# Fitting a nanobody to an acidic helix and its hydrophobic neighbours

How does a binder cover a surface where carboxylates sit beside oily side chains? Burying the oily groups is usually favourable, but a carboxylate stripped of water needs a new partner. That was the problem posed by our target, a virulence factor domain-containing protein from Pseudomonadota.

The target sequence: MARVQILRWQEIPSMVEARDDSDTKKIQLSDRFQALIDEAAMRRELAGTDAYLEEWNKSPAEEREGSAVDVVKEVAEQIEAQFVEIRDQALK

The starting nanobody: EVQLVESGGGLVQAGGSLRLSCAASGFTVSSYAMYWYRQAPGKQRVVVASIHPDGLPIYSNSVKGRFTISRDNAKNTVYLQMNSLKPEDTAVYYCARYSRGYEDYEYHWGQGTQVTVSS

In silico complex, binder last:
């Protein structure tokens, strides 16, 4: 069993972290997610340094079957596959 | 040690142009999202433009169409070409690198360069 959390800016994901009894593994999502975060922050007028930094958060932890290394890859791939939907919702 | 050194600021008449440079050391600029911020007197720093590892530029609405961010990877330098300058563009301009990821999300700042646009 691994516990998984998503580091995100408001609702937009940036990094996946998974932790099991032995290990913590992290995958930084592709750069297009940071570009989306920047565009969203500029549109939402949260571009000041303190306001921007205050919006980083972790999702609630979820448990998944598998090792930290397998789960982190699987979740990151799922999020990458959803990029267009995530972008469309974030820039609405 | 990460260092960012801005240059190219100065006094310019409205409608004029300036090119800012940000010389980076201690890291490779093409590996990070790089930013220009500005801070007008009495205001907080706000982002103006960013350039990402894949070369994608993003602009705030206030500068879109007037400013161009670019980089020269061989010189490890980021640029901000500022055209059609307005008095409201008067600010100290900062180059920044933002570190992605949970454990390392922090800005590294340059010392800033003053841009003053007279009417």
């Amino acid at each position: 069993m691994a516990r998984v959390q998503i580091l995100r800016w408001q609702e937009i994901p940036s990094m996946v972290e998974a932790r099991d009894d032995s290990d913590t593994k992290k995958i930084q999502l592709s750069d297009r997610f940071q570009a989306l975060i920047d565009e969203a922050a500029m549109r939402r007028e949260l571009a000041g340094t303190d306001a921007y930094l205050e919006e980083w958060n972790k999702s609630p932890a979820e448990e998944r079957e598998g090792s930290a290394v397998d789960v982190v890859k699987e979740v990151a791939e799922q999020i990458e596959a959803q990029f267009v939907e995530i972008r469309d919702q974030a820039l609405k | 040690e990460v260092q960012l050194v801005e240059s190219g600021g100065g006094l310019v008449q409205a409608g004029g142009s300036l090119r800012l440079s940000c010389a980076a050391s201690g890291f490779t600029v093409s590996s990070y999202a790089m930013y220009w911020y500005r801070q007008a007197p009495g205001k907080q720093r706000v982002v103006v433009a960013s350039i990402h590892p894949d070369g994608l530029p993003i602009y705030s609405n206030s500068v879109k169409g007037r400013f161009t961010i670019s980089r020269d990877n061989a010189k490890n330098t980021v640029y901000l070409q500022m055209n059609s300058l307005k008095p409201e563009d008067t600010a100290v301009y900062y180059c920044a690198r933002y570190s992605r990821g949970y454990e390392d999300y922090e800005y590294h700042w340059g010392q800033g360069t003053q841009v003053t646009v007279s009417s």

Every structure and outcome here was computed, with no binding measurement behind it. Numbering runs sequentially along each chain, not by an antibody scheme. Each candidate was built on, and compared with, the best design so far, which I'll call the baseline.

## The binding loops and the face around target Trp56

We began with Y35H+Y59F+R100Y, one replacement in each binding loop, CDR1 to CDR3, and predicted affinity decreased. Neither this candidate nor the starting design could be placed reliably on the target, so contacts offered no explanation.

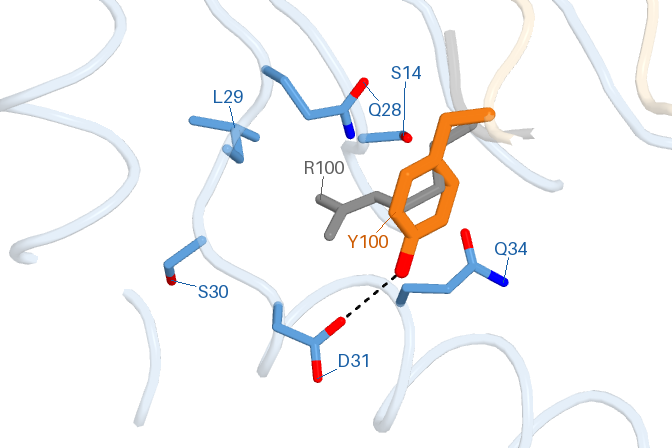
R100Y is shown near target Gln28, Asp31 and Gln34, with the old side chain gray, the new one orange and target residues blue. These views use one predicted model apiece and draw its polar contacts as dashes; the text follows the consensus of the predictions, so the two can differ.

R100I+Y105V+Y107F, all in CDR3, increased predicted affinity. A definite pose emerged, with binder Ile100 against target Trp56 and binder Phe107 against target Leu53, while binder Val105 found no steady partner. Shedding a charge and a hydroxyl plausibly suited this hydrophobic patch, though no replacement was tested alone. This became the baseline.

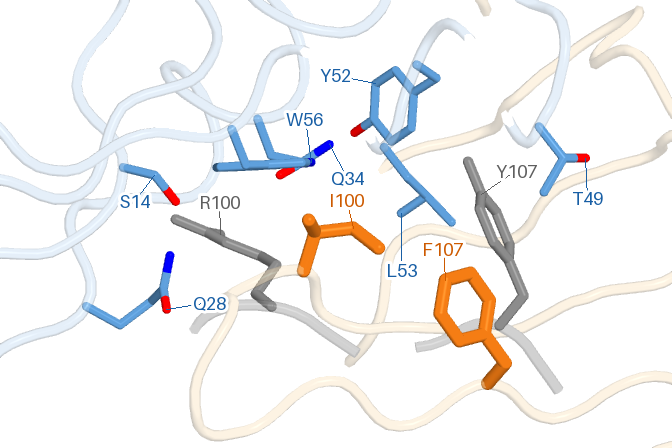
R100I and Y107F are shown with target Tyr52, Leu53 and Trp56.

## Around target Asp38

With S50R+G101R, predicted affinity fell sharply. Binder Ser50 had grazed target Asp38 and Met42, and binder Gly101 had grazed target Leu7. The candidate had no dependable pose, perhaps because arginine needed more room than these small residues left.

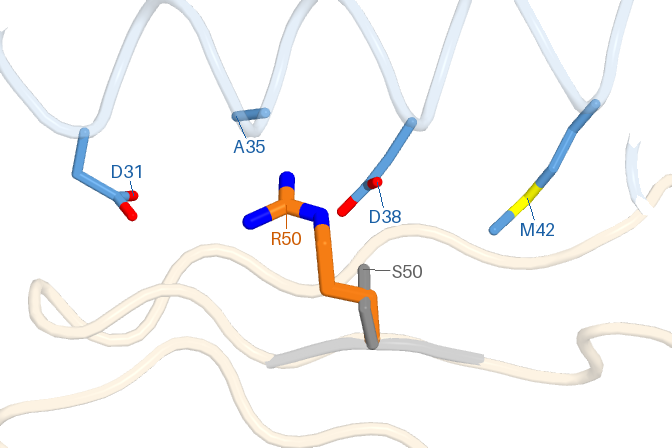
S50R is overlaid on the baseline pose beside target Asp38 and Met42.

Y35K+L56M+G101L decreased predicted affinity and left the placement uncertain. Binder Tyr35 had both packed against target Asp38 and hydrogen-bonded to it, whereas the other two positions had made only glancing contact. Lysine offered an opposite charge, but probably could not stand in for a hydroxyl held on a rigid ring.

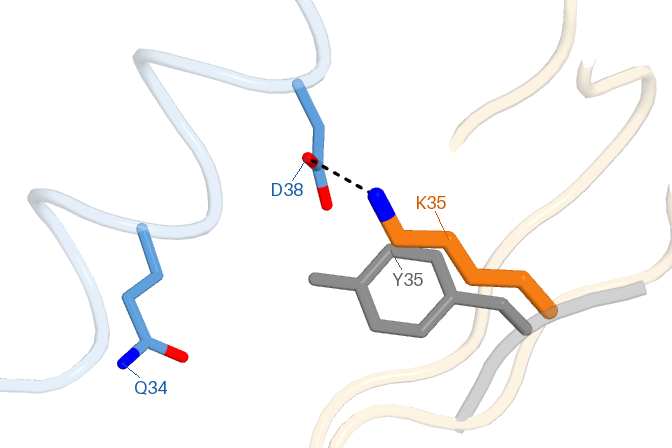
Y35K is shown with target Gln34 and Asp38.

Next came Y35K+H52Y+I100M, and a large decrease in predicted affinity. Binder His52 had hydrogen-bonded to target Asp31 and Asp38, so two partners of Asp38 changed together, along with the isoleucine on target Trp56. No clear pose remained, and the causes could not be separated.

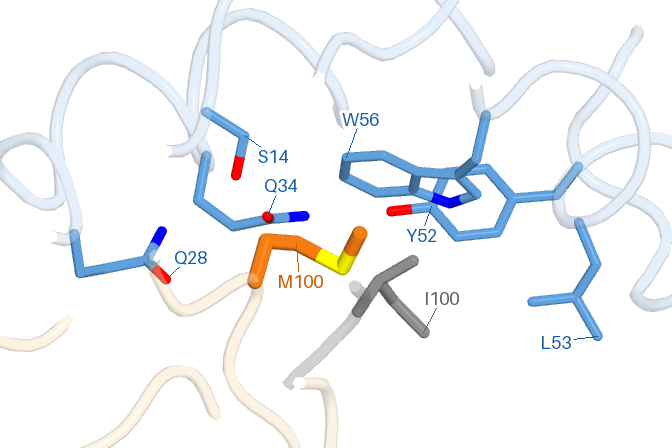
I100M is overlaid on the baseline pose near target Trp56.

S50A+I58V lowered predicted affinity greatly. Binder Ile58 had lain across target Ala35, Glu39 and Met42. Removing just one carbon there, plus the serine hydroxyl near target Asp38, left the pose unresolved, suggesting a demanding fit along this helix.

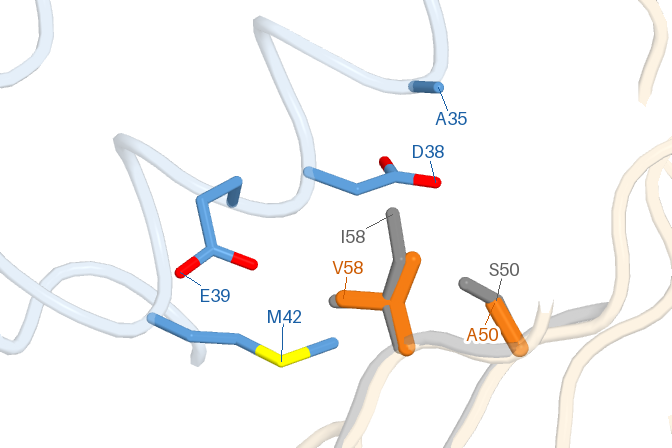
I58V and S50A are overlaid on the baseline pose by target Ala35, Asp38, Glu39 and Met42.

For H52N+P53H, predicted affinity dropped steeply. Binder His52 and Pro53 had both rested on target Asp31, and the candidate could not be docked with confidence. Asparagine may have lacked the reach of a ring, or losing proline may have loosened CDR2.

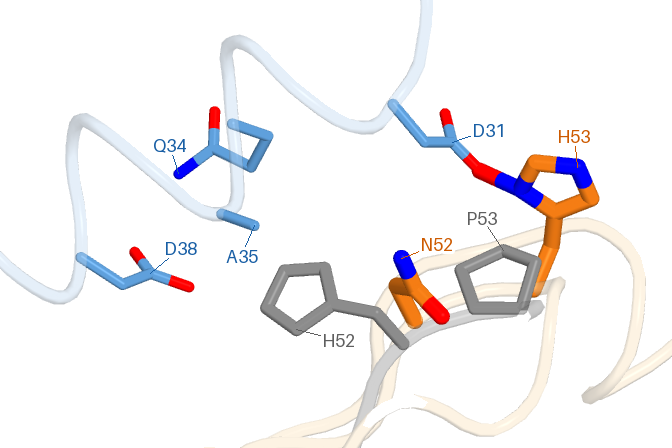
H52N and P53H are shown with target Asp31, Gln34, Ala35 and Asp38.

## CDR3 between the target's helices and strands

Y98V+I100L+F107Y brought a large fall in predicted affinity. The outgoing residues had packed against target Tyr52, Trp56 and Leu53, respectively, and no trustworthy pose survived. Altered branching or the restored hydroxyl might have spoiled that fit.

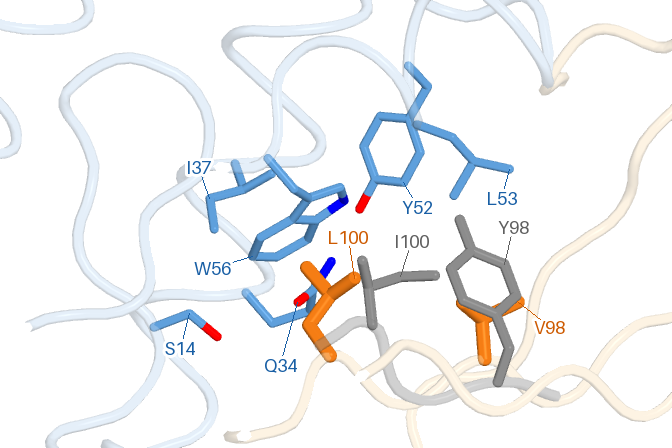
I100L and Y98V are overlaid on the baseline pose near target Gln34, Tyr52 and Trp56.

After P57A+G101K+Y102G, predicted affinity was far lower. Binder Pro57 had lacked a steady contact, but binder Tyr102 had leaned on target Leu7 and Lys58. Deleting that ring was one plausible cost, although the new placement was too uncertain to tell.

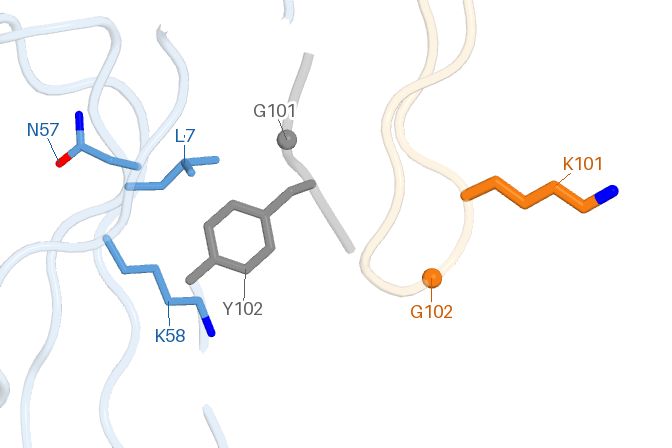
Y102G and G101K are overlaid on the baseline pose beside target Leu7 and Lys58.

With L56Y+Y98L, predicted affinity rose sharply. Binder Tyr56 only brushed target Ala35, as leucine had, while binder position 98 traded packing on target Tyr52 for Gln34. Elsewhere, binder Tyr102 gained a hydrogen bond to target Gln5, and binder His52 lost its contacts with target Asp31. I would infer that the interface resettled, without crediting either replacement alone. Both entered the baseline.

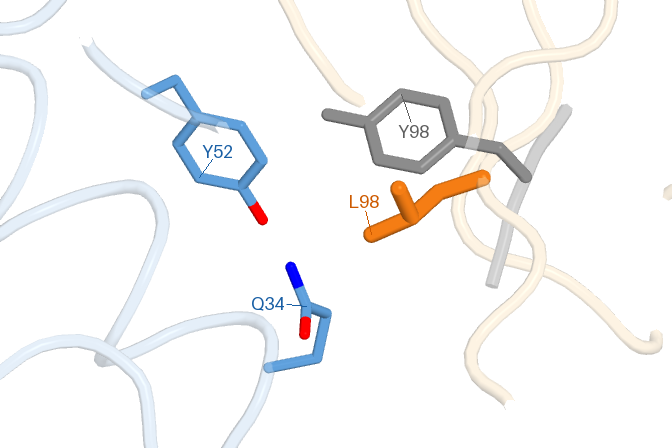
Y98L is shown with target Gln34 and Tyr52.

## The target helix from Gln34 to Met42

Y35K+I58H+F107Y cut predicted affinity severely. By now binder Tyr35 hydrogen-bonded to both target Gln34 and Asp38, and binder Phe107 covered target Thr49, Tyr52 and Leu53. Removing that tyrosine while making two hydrophobic contacts more polar may explain why no convincing pose appeared.

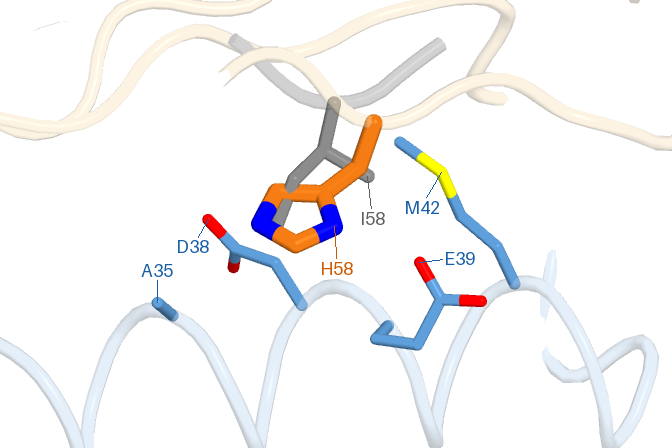
I58H is shown with target Ala35, Asp38, Glu39 and Met42.

Y35N+I58L+Y59L also gave a large decrease in predicted affinity, but kept a readable pose. Binder Asn35, presumably too short, made no steady contact. Binder Leu58 missed target Ala35, and Leu59 skimmed target Met42 as tyrosine had. Hydrogen bonds from binder Ser50 to target Asp38 and binder Tyr102 to target Gln5 vanished, and extra CDR3 packing evidently did not compensate.

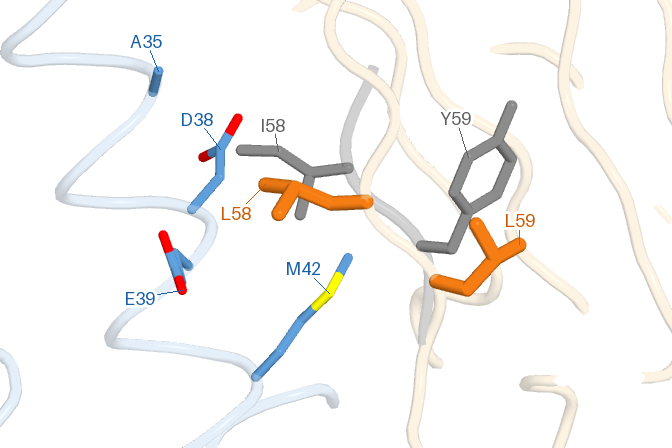
I58L and Y59L are shown beside target Ala35, Glu39 and Met42.

Y56Q+I58M+Y102R sent predicted affinity far down, with no reliable pose. Binder Tyr102 had spread across target Leu7, Met15, Glu17, Lys26 and Lys58. Arginine there would have put a positive charge near two lysines, one possible penalty alongside the CDR2 changes.

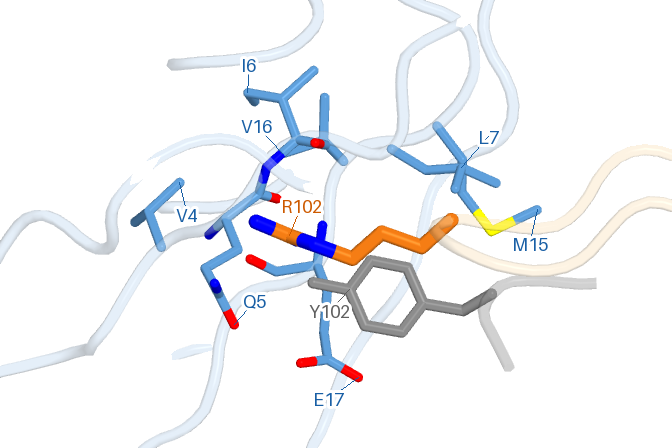
Y102R is overlaid on the baseline pose near target Gln5, Leu7, Met15 and Glu17.

For I58L+V105Y, the decrease in predicted affinity was again large. Yet binder Leu58 kept the same helix partners, and binder Tyr105 lay against target Trp56, as valine by then did. Binder Leu98 picked up target Tyr52, while binder Ser50 lost its hydrogen bond to target Asp38. These contacts did not readily explain so big a drop.

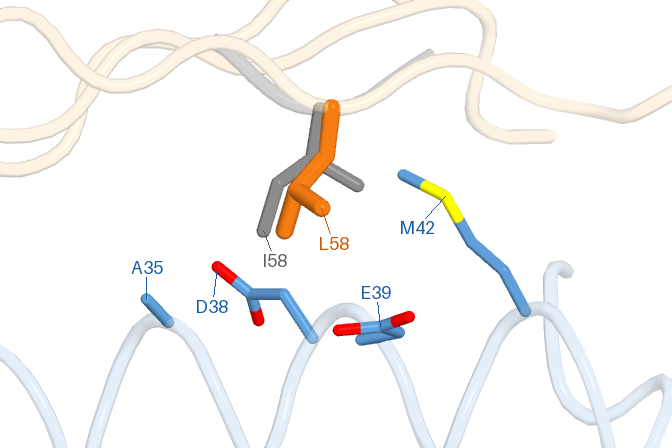
I58L is shown with target Ala35, Asp38, Glu39 and Met42.

Y35R+I58G reduced predicted affinity greatly and left the pose undetermined. It removed both the tyrosine bonded to target Gln34 and Asp38 and the isoleucine lying along the helix. A positive charge near the acidic surface apparently could not repay those losses.

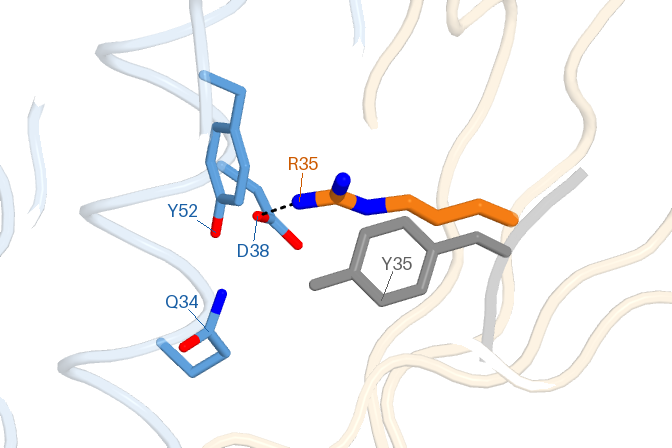
Y35R is shown with target Gln34, Asp38 and Tyr52.

## From target Trp56 across to Asp31

Following Y56P+I100T+F107M, predicted affinity fell a long way. Binder Pro56 had no steady contact, and binder Thr100 still met target Trp56, though with a more polar side chain. Binder Met107 kept target Leu53 but lost Thr49 and Tyr52, suggesting that a flexible chain covered this patch less well than a ring.

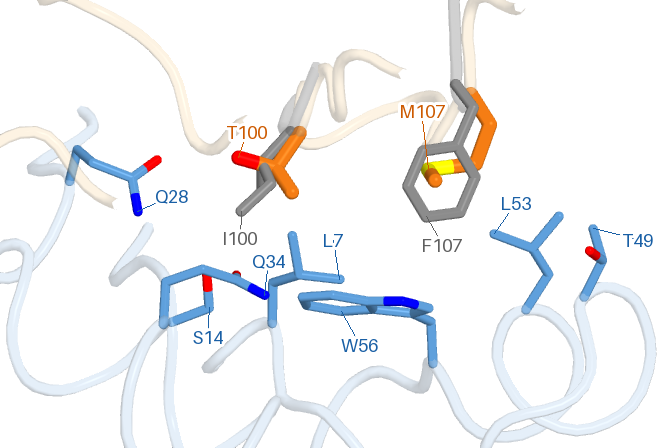
I100T and F107M are shown with target Thr49, Leu53 and Trp56.

Y59V+L98F+I100M produced a steep decline in predicted affinity. Binder Leu98 had rested on target Gln34, and binder Ile100 on target Trp56. Returning a ring to position 98 may have undone the earlier resettling, but without a credible pose that remained a guess.

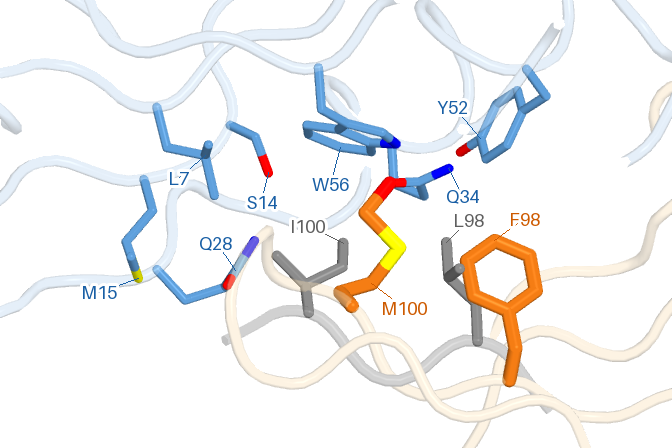
I100M and L98F are shown with target Gln34, Tyr52 and Trp56.

H52Y+E103D+E106S increased predicted affinity and became the baseline. Binder Tyr52 kept histidine's hydrogen bond to target Asp38. Binder Asp103 preserved the salt bridge to target Lys58 without glutamate's close approach to target Glu17, plausibly easing repulsion. Binder Ser106 lightly touched target Leu53, and binder Asp54 gained a backbone hydrogen bond to target Asp31, while framework contacts with target Ala47 disappeared. H52Y had earlier been part of a losing combination, a reminder that a group's outcome is no verdict on each member.

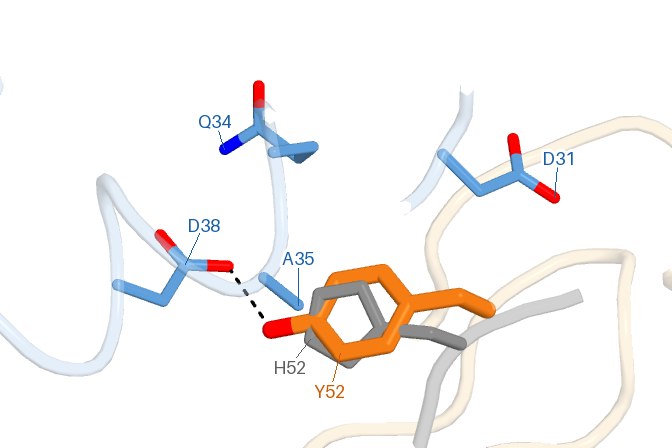
H52Y is shown with target Asp31, Gln34, Ala35 and Asp38.

## The whole interface

That candidate was the best overall, with a confidently modelled interface and predicted affinity far above the start. It carried H52Y+L56Y+Y98L+R100I+E103D+Y105V+E106S+Y107F.

Its sequence: EVQLVESGGGLVQAGGSLRLSCAASGFTVSSYAMYWYRQAPGKQRVVVASIYPDGYPIYSNSVKGRFTISRDNAKNTVYLQMNSLKPEDTAVYYCARLSIGYDDVSFHWGQGTQVTVSS

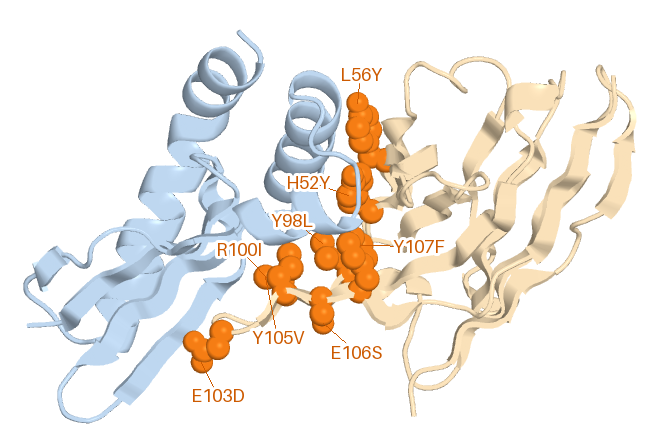
The final complex is shown with the target pale blue, the binder pale orange and side chains that differ from the start as orange spheres.

So what did this target want? Replacements always came in groups, so these preferences are inferences. Along the acidic helix, the predictions favored neutral hydrogen-bonding rings, binder Tyr35 and Tyr52, at target Asp38, with binder Ile58 against target Ala35 and Met42, and a small serine kept at binder position 50.

In CDR3, they favored compact hydrophobic side chains, with Leu98 on target Gln34 and Ile100 and Val105 on target Trp56, plus Phe107 over target Thr49, Tyr52 and Leu53. On the strands, they favored binder Tyr102 for broad packing and its bond to target Gln5, and a short acid at binder position 103 for target Lys58.

The predictions argued against replacing binder Tyr35 or Tyr102, reshaping binder Ile58 or Ile100, and enlarging binder Gly101. They gave no support to simply adding positive charge: despite the acidic helix, every candidate that introduced lysine or arginine decreased predicted affinity.